# A helical minibinder against a phage head-tail connector protein

The starting design was a helical minibinder of 71 residues, which lay with its first and third helices against a phage gp6-like head-tail connector protein from Paenibacillaceae. All structures were computed, and every change in binding reflects a prediction model's assessment of the interface rather than a measurement.

Target sequence: MAILTSNELIGFYAEFASWEPSRLGPVILRANVYVEGQVTVPDPVPLELKLAVAMVVKDMAQDRRLSSTKQGDYQETFSYVSNDPKVEGILNKYRKNRGQKLWMI

Starting design: MEEELSFDEQLAIVRRMKEEFQEENPEEFEEVIAEAEGGDEKLQAFLAYMFENHPDDLEEYFEEALARKNS

Modelled complex:
Amino acid sequence: MAILTSNELIGFYAEFASWEPSRLGPVILRANVYVEGQVTVPDPVPLELKLAVAMVVKDMAQDRRLSSTKQGDYQETFSYVSNDPKVEGILNKYRKNRGQKLWMI
Amino acid sequence: MEEELSFDEQLAIVRRMKEEFQEENPEEFEEVIAEAEGGDEKLQAFLAYMFENHPDDLEEYFEEALARKNS
């Protein structure tokens, strides 16, 4: 289900070990949803995708658009787009088929 | 073949690769991490660089580690 867990995130960025779970959990969830909505996730989940989600979490955590409103976080996260070329490069390798999956029978 | 590397094992391998790369290629390593905004981001910048530029080396490292684990 989830690409990246909180324990895995802390393996990438130790700074999140000090965050309250109630604060960190929603950010991780939003980052996972952002990536899962764009890619087909292999089983087992590749380290490369976990890296992408971790970098998105870090970006979301530092983005003042996402930290400025409690009620608006969901809508702001929904509109979130990463500007990090490293993230985009990873996502392109795993992109979902863009409307082609129903043509085969 | 039988088992796969856990996340913790993969991170340990990547950290070792990073240390070896930095020791052997200090000037190139500094270019790789130039855009890292903090100490924790150095690992992520390195890993992204390896996936982009040296994916075969990265795979070889993981395959060797897996073979060692299973032997």

On binder helix 1, Phe7 rested against target Glu8, Phe12, Leu47 and Lys50, Leu11 covered target Gly11 and Phe12, and Arg15 hydrogen-bonded to the Gly11 backbone. On helix 3, Asp40 and Gln44 met the region around target Tyr13, binder Leu47 touched target Leu47 and Leu51, and Ala48 and Phe51 reached target Lys86 and Glu48, respectively. Each new design was compared with the template, the best design up to that point.

## The contact faces of helices 1 and 3

Glu3→Lys + Leu11→Met + Glu52→Leu brought a predicted gain in complex formation. Met11 kept target Phe12 and reached Leu47 in place of Gly11. Leu52 settled against target Lys86, Gly89 and Ile90, where the glutamate had made no lasting contact, while Lys3 stayed clear. Binder Glu41 also gained a salt bridge to target Lys58, although it came near the like-charged Glu15. Added nonpolar contact plausibly helped, but no single mutation could be credited. This design became the template.

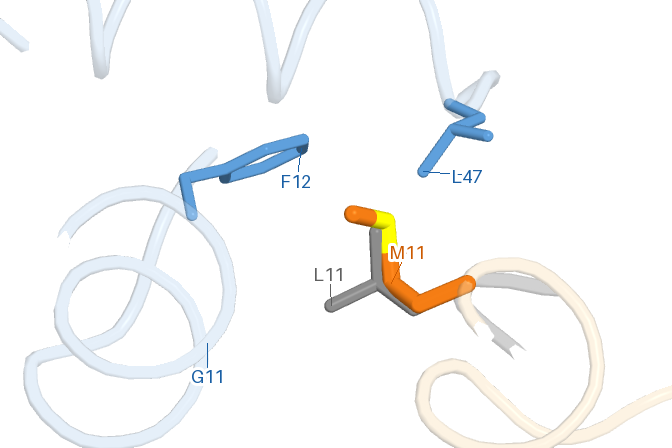
Leu11→Met beside target Gly11, Phe12 and Leu47, with the old side chain gray, the new one orange and target residues blue. The close-ups each come from a single predicted structure, whose polar contacts are dashed; the text counts only contacts that most of the models share.

Given Phe7→Tyr + Asp40→Tyr + Glu41→Ser, the model expected greatly diminished binding. The binder adopted a different pose, with Tyr7 against target Met1, Ala2 and Leu29 and hydrogen-bonded to Glu36. Asp40 had packed against target Phe12 and Tyr13 and bonded to the Ala14 backbone, and Glu41 had paired with Lys58. Neither replacement held a steady contact.

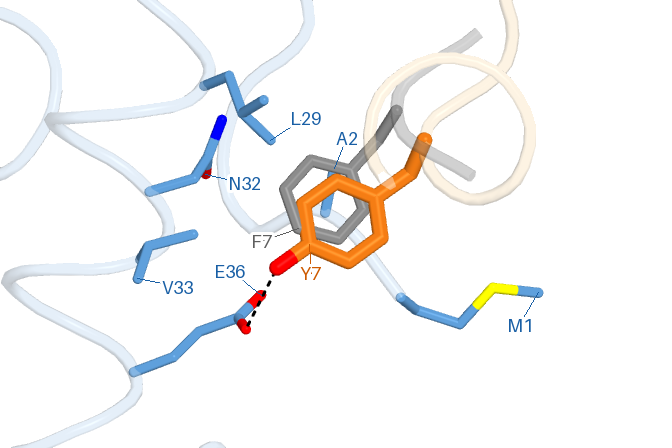
Phe7→Tyr near target Met1, Ala2, Leu29 and Glu36, with the old binder laid onto the new pose.

For Glu4→Arg + Asp40→Gly + Gln44→Phe, the prediction was severe impairment. Gly40 lost the bond to target Ala14 and only grazed Phe12. Phe44 lay against target Tyr13, Leu51, Ala54 and Met55, but could not reproduce the glutamine's hydrogen bond to the Phe12 backbone. Arg4, like the glutamate, merely brushed target Pro44. The new aromatic packing apparently did not offset the combined losses.

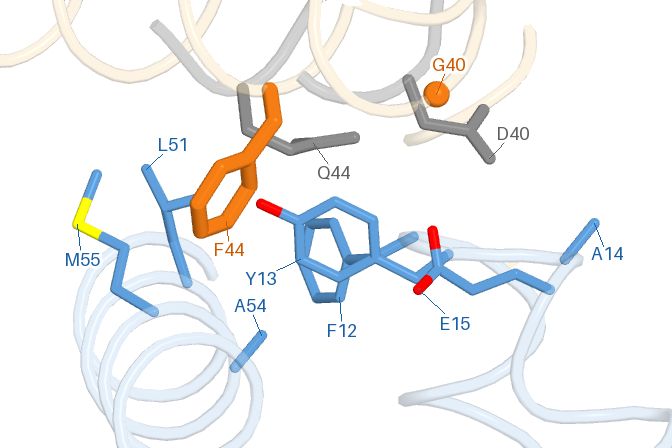
Gln44→Phe + Asp40→Gly among target Phe12, Tyr13, Ala14, Leu51 and Met55.

The computed consequence of Gln10→Glu + Glu19→Ala + Glu30→Ala was a gain in binding. Glu10 leaned on target Leu47 as the glutamine had, and positions 19 and 30 had no stable target contact before or after. Alanine generally favors helices, but the contacts did not explain the result. All three mutations entered the template.

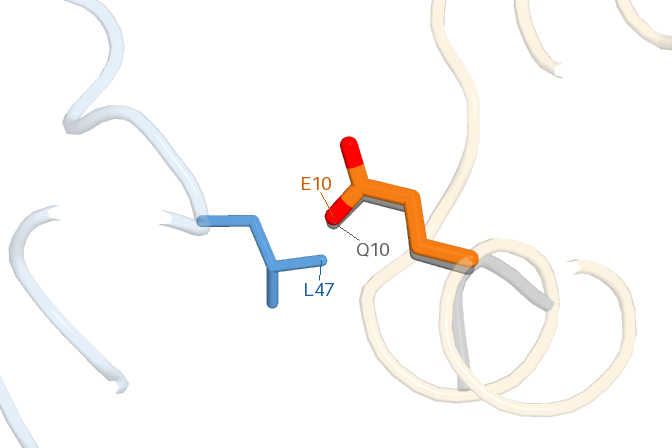
Gln10→Glu next to target Leu47.

## Along helix 3 and across to helix 1

With Glu41→Asp, the model expected diminished binding. Aspartate kept the charge but, one methylene shorter, lost the salt bridge and only skimmed target Lys58 and Tyr13. Binder Asp40 also slipped off target Phe12, while Arg15 regained a bond to the Gly11 backbone. Position 41 seemed to need reach as well as negative charge.

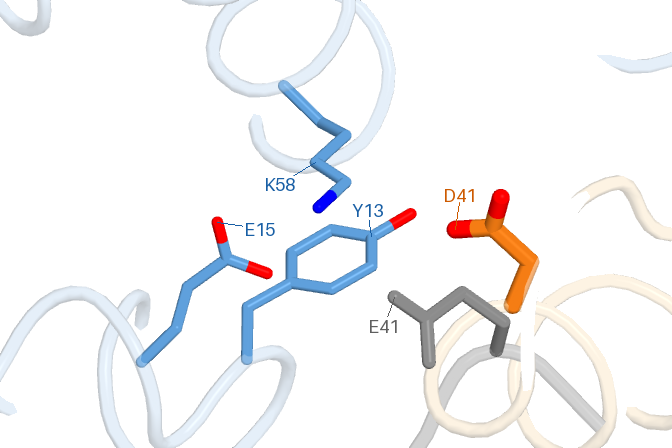
Glu41→Asp with target Tyr13, Glu15 and Lys58.

Phe51→Ser was predicted to make little difference. The ring had packed against target Leu47, Glu48 and Leu51. Serine retained the Glu48 contact and the backbone hydrogen bond to target Lys93, and added side-chain bonds to both residues. These may have compensated for the lost packing, or the ring may have contributed little. Phe51 stayed in the template.

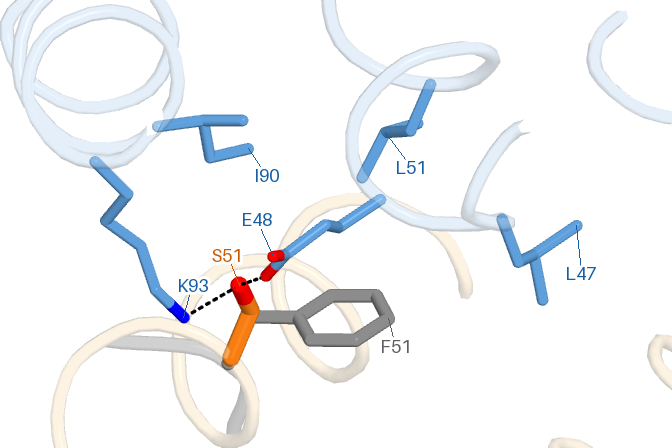
Phe51→Ser among target Leu47, Glu48, Leu51 and Lys93.

Glu10→Leu + Glu41→Gly + Phe51→Ile caused a large predicted loss. Leu10 still touched target Leu47, and Ile51 met target Glu48 and Ile90. Gly41, however, offered nothing to target Lys58. Binder Asp40 lost its hold on target Phe12, Tyr13 and Ala14 and moved near Glu15, so disruption at this end of helix 3 was a likely contributor.

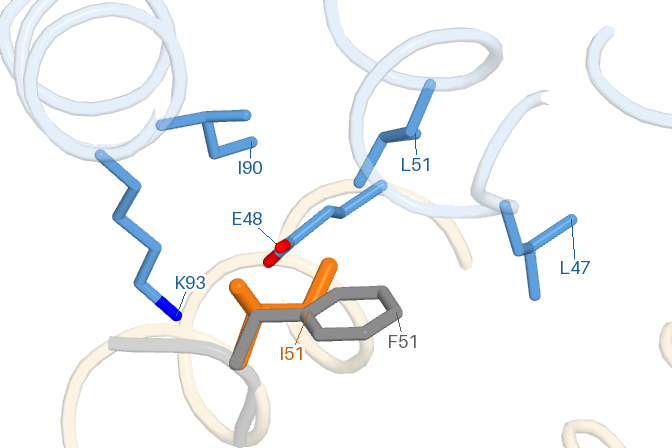
Phe51→Ile with target Leu47, Glu48, Leu51, Ile90 and Lys93.

Given Phe7→Leu + Val14→Gly + Leu52→Tyr, expected binding fell sharply. The model could not place the binder reliably, leaving no new contacts to interpret. In the template, Phe7 had covered target Glu8, Phe12 and Leu47, Val14 had grazed Leu47, and Leu52 had lain against Lys86, Gly89 and Ile90. Both packing sites were altered at once, and glycine may also have weakened helix 1.

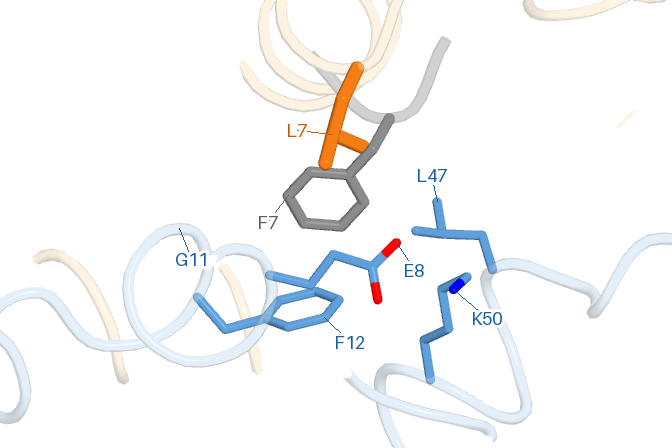
Phe7→Leu, laid onto the earlier pose, with target Glu8, Gly11, Phe12, Leu47 and Lys50.

Asp40→Gly + Glu41→Arg + Phe51→His registered as a severe predicted impairment. No dependable pose emerged. Judging from the template, glycine removed the side chain that met target Phe12, Tyr13 and Ala14, and arginine put a positive charge opposite target Lys58. The part played by His51 could not be separated.

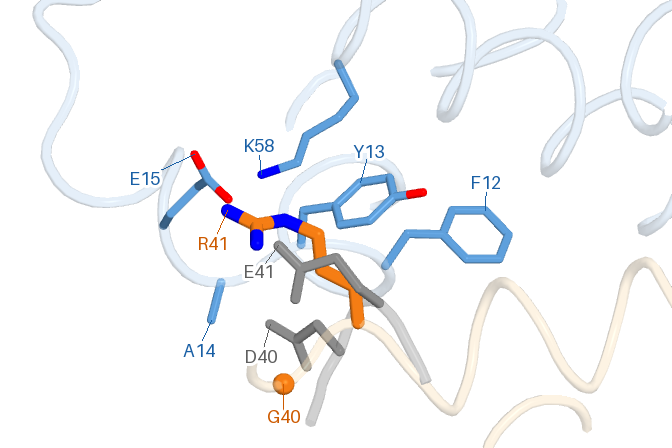
Glu41→Arg + Asp40→Gly, laid onto the earlier pose, near target Phe12, Tyr13, Ala14 and Lys58.

The consequence of Ala48→Gln was a large computed loss of binding. Glutamine kept the contact with target Lys86 and even hydrogen-bonded to its backbone. Yet binder Leu52 came away from target Lys86 and Gly89, and Glu41 no longer packed against Lys58. The longer side chain probably kept helix 3 from seating closely, at a cost the new bond could not repay.

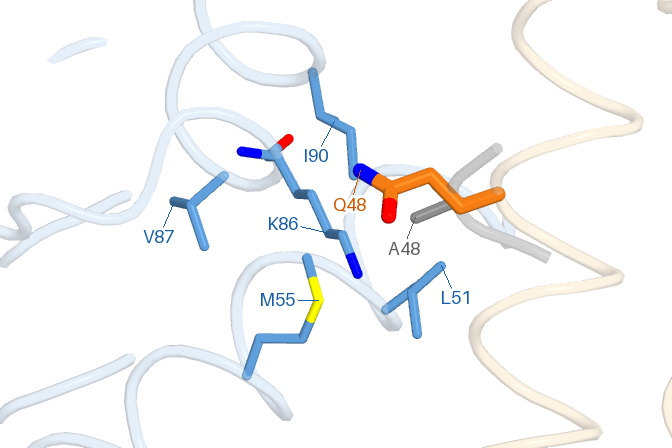
Ala48→Gln among target Leu51, Met55, Lys86, Val87 and Ile90.

For Phe51→Ala, the model expected improved binding. Alanine gave up the ring's contacts with target Leu47 and Leu51 but preserved the Glu48 contact and the backbone bond to Lys93. Binder Phe7 gained contact with target Gly11, and, as in the serine design, Met11 took up target Leu47 while Phe62 left it. The ring thus appeared dispensable, although the contacts did not show why alanine outperformed serine. Ala51 joined the template.

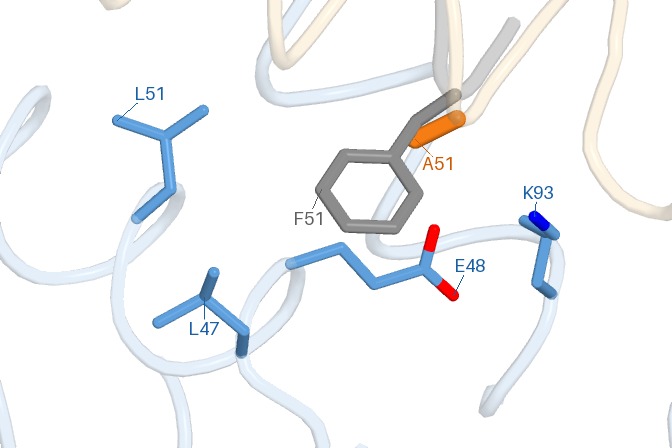
Phe51→Ala with target Leu47, Glu48, Leu51 and Lys93.

## Around target Phe12 and Tyr13

Gln44→Ser was about neutral in the prediction. Glutamine had bonded to the backbone of target Phe12 and packed against Phe12, Tyr13 and Leu51. Serine touched only Tyr13 but formed a hydrogen bond to it, suggesting that one polar attachment could substitute for another. The template kept Gln44.

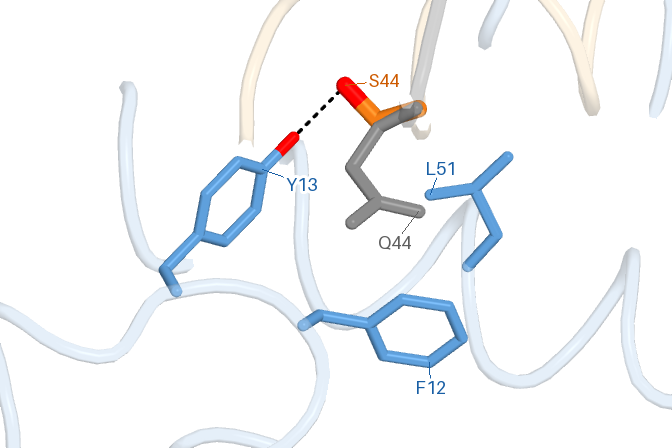
Gln44→Ser beside target Phe12, Tyr13 and Leu51.

Phe7→Leu + Val14→Ala + Leu52→Phe produced a large predicted loss, and the binder's placement became uncertain. Since alanine suits a helix, glycine at position 14 was unlikely to be the whole explanation for the earlier, similar result. Both designs removed the ring facing target Phe12 and put an aromatic residue against target Gly89 and Ile90, and either change might have been responsible.

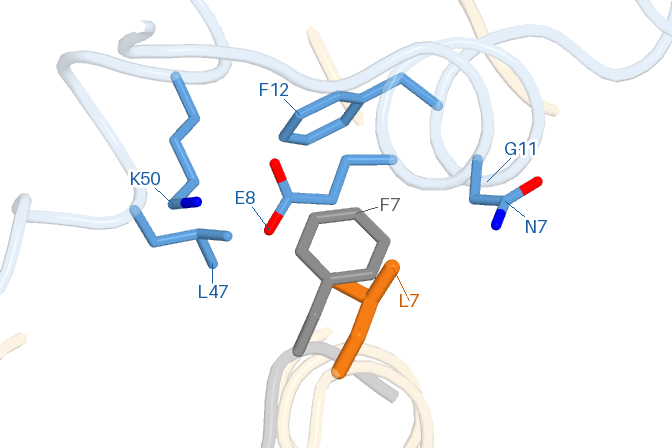
Phe7→Leu, laid onto the earlier pose, near target Glu8, Gly11, Phe12 and Leu47.

Given Ile33→Val + Gln44→Ser + His54→Arg, the model expected essentially unaltered binding. Ser44 again exchanged the glutamine's contacts for packing and a hydrogen bond at target Tyr13. Binder positions 33, in helix 2, and 54, in a loop, had no persistent target contact in either form. The template was retained.

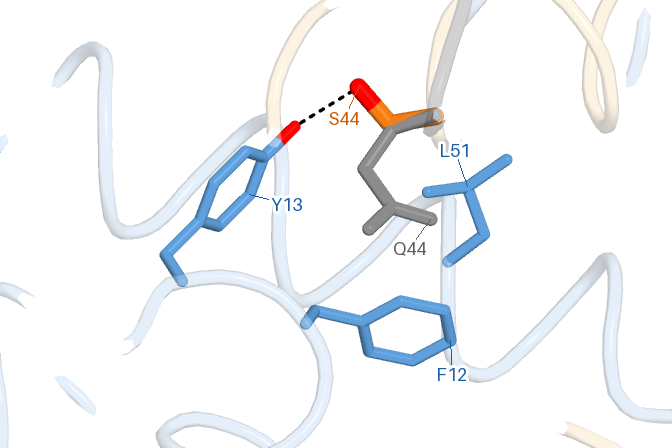
Gln44→Ser with target Phe12, Tyr13 and Leu51.

## The margins of the interface

For Arg15→Lys + Asp40→Lys + Ala51→Ser, the forecast was severe impairment. Lys15 lost the arginine's faint contact with target Gly11, and Lys40 kept none of the aspartate's contacts with Phe12, Tyr13 and Ala14. Ser51 bonded to target Glu48 and Lys93 as before. Serine had earlier matched phenylalanine there but not alanine, so it may have cost something, though the charge reversal at position 40 was the stronger suspect.

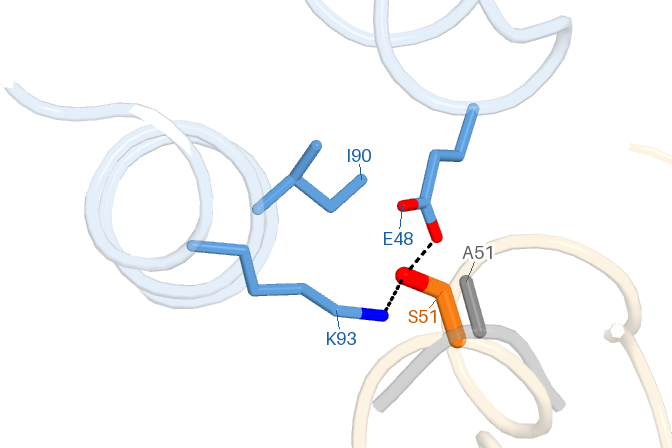
Ala51→Ser with target Glu48, Ile90 and Lys93.

Glu4→Gln + Glu10→Gln + Arg15→Leu led to a large loss in modelled binding. The glutamines maintained the contacts with target Pro44 and Leu47, while Leu15 no longer reached Gly11. Farther away, binder Asp40 lost its packing against target Phe12, and Glu41 against Lys58. Three charges had been removed, but the local contacts did not account for so large an effect.

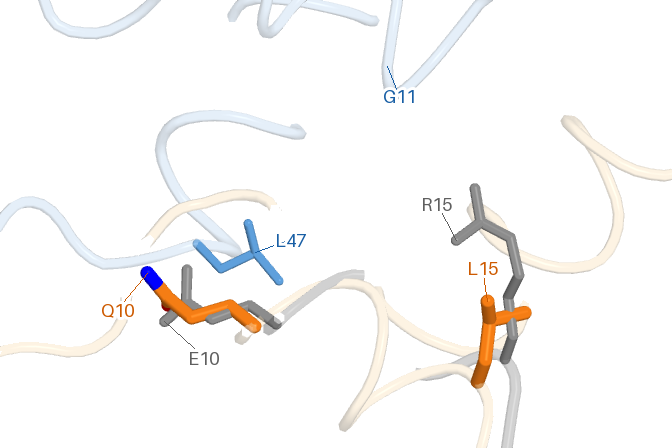
Glu10→Gln + Arg15→Leu near target Gly11 and Leu47.

With Ala45→Ser, the model expected diminished binding. Alanine had only just touched target Lys86, and serine made no lasting contact. Binder Asp40 and Glu41 lost packing against target Phe12 and Lys58, respectively, and Glu4 approached the like-charged target Asp43. Serine's lower helix propensity may have unsettled this stretch of helix 3.

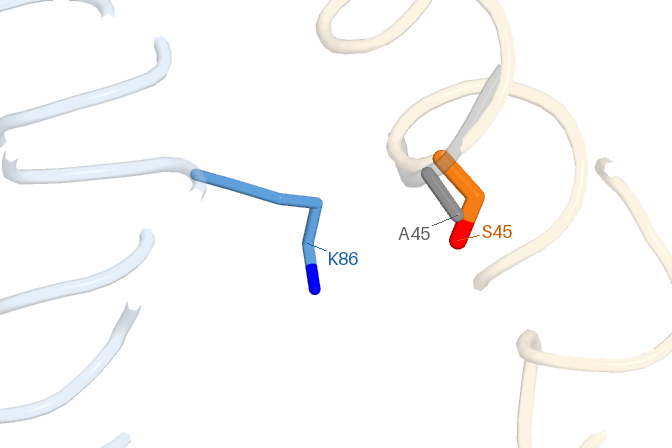
Ala45→Ser beside target Lys86.

Leu66→Ile had no appreciable predicted effect. Neither side chain, on binder helix 4, engaged the target steadily, so a conservative exchange had little to disturb. Leu66 was kept.

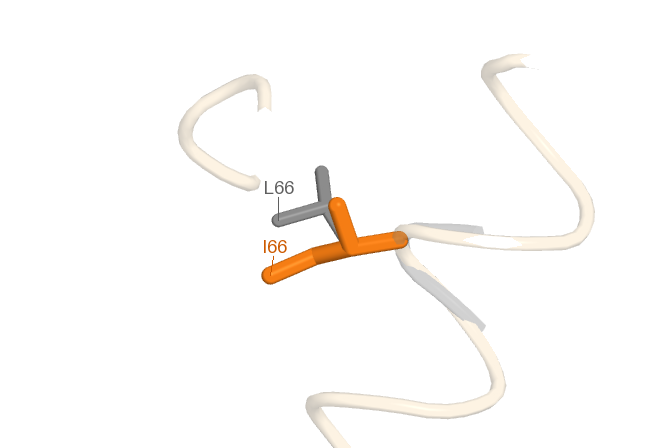
Leu66→Ile, with no target residue close enough to be drawn.

The computed result of Glu4→Met + Glu10→Gln + Leu47→Met was a large loss of binding. Met4 only brushed target Pro44, and Gln10 still touched target Leu47. Binder Met47 added target Phe12 to the leucine's contacts with target Leu47 and Leu51, but Phe7 left target Gly11, and Asp40 and Glu41 again lost packing. This design and Glu4→Gln + Glu10→Gln + Arg15→Leu both neutralized positions 4 and 10, hinting that those charges mattered, although neither was tested alone.

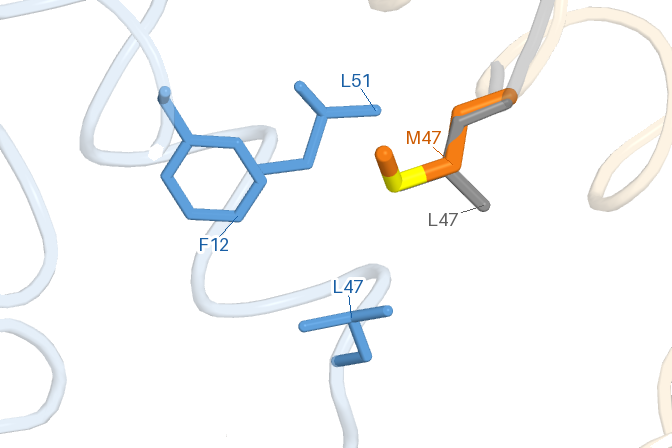
Binder Leu47→Met against target Phe12, Leu47 and Leu51.

## What the target wants from a binder

The best design carried Glu3→Lys + Gln10→Glu + Leu11→Met + Glu19→Ala + Glu30→Ala + Phe51→Ala + Glu52→Leu. It was predicted to bind far better than the starting design, with a confidently modelled interface.

Final design: MEKELSFDEEMAIVRRMKAEFQEENPEEFAEVIAEAEGGDEKLQAFLAYMALNHPDDLEEYFEEALARKNS

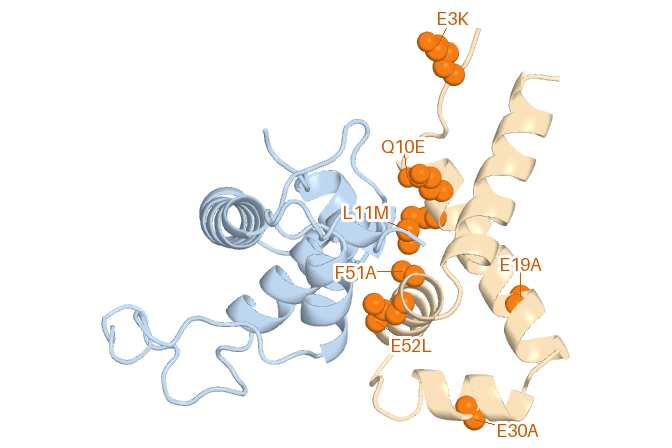
The final complex, with the target pale blue, the binder pale orange and side chains that differ from the start as orange spheres.

The predictions favored nonpolar cover for target Phe12, Leu47 and Leu51, supplied by binder Phe7, Met11 and Leu47, with binder Leu52 against target Lys86, Gly89 and Ile90. They also favored an acidic pair on helix 3: Asp40 at the backbone of target Ala14, and Glu41, long enough to reach target Lys58. Binder position 44 accepted either glutamine or serine as a hydrogen-bonding partner, while positions 45, 48 and 51 did best as alanine.

The single mutations argued against shortening Glu41, putting serine at position 45 or enlarging Ala48 to glutamine. Every design that replaced binder Phe7, Asp40 or Glu4, removed the charge of Glu10, or made position 52 aromatic was predicted to bind far worse, although each carried other mutations too. Overall, the predictions favored keeping those residues and letting small side chains seat helix 3 close to the target, even where a larger one offered an extra contact.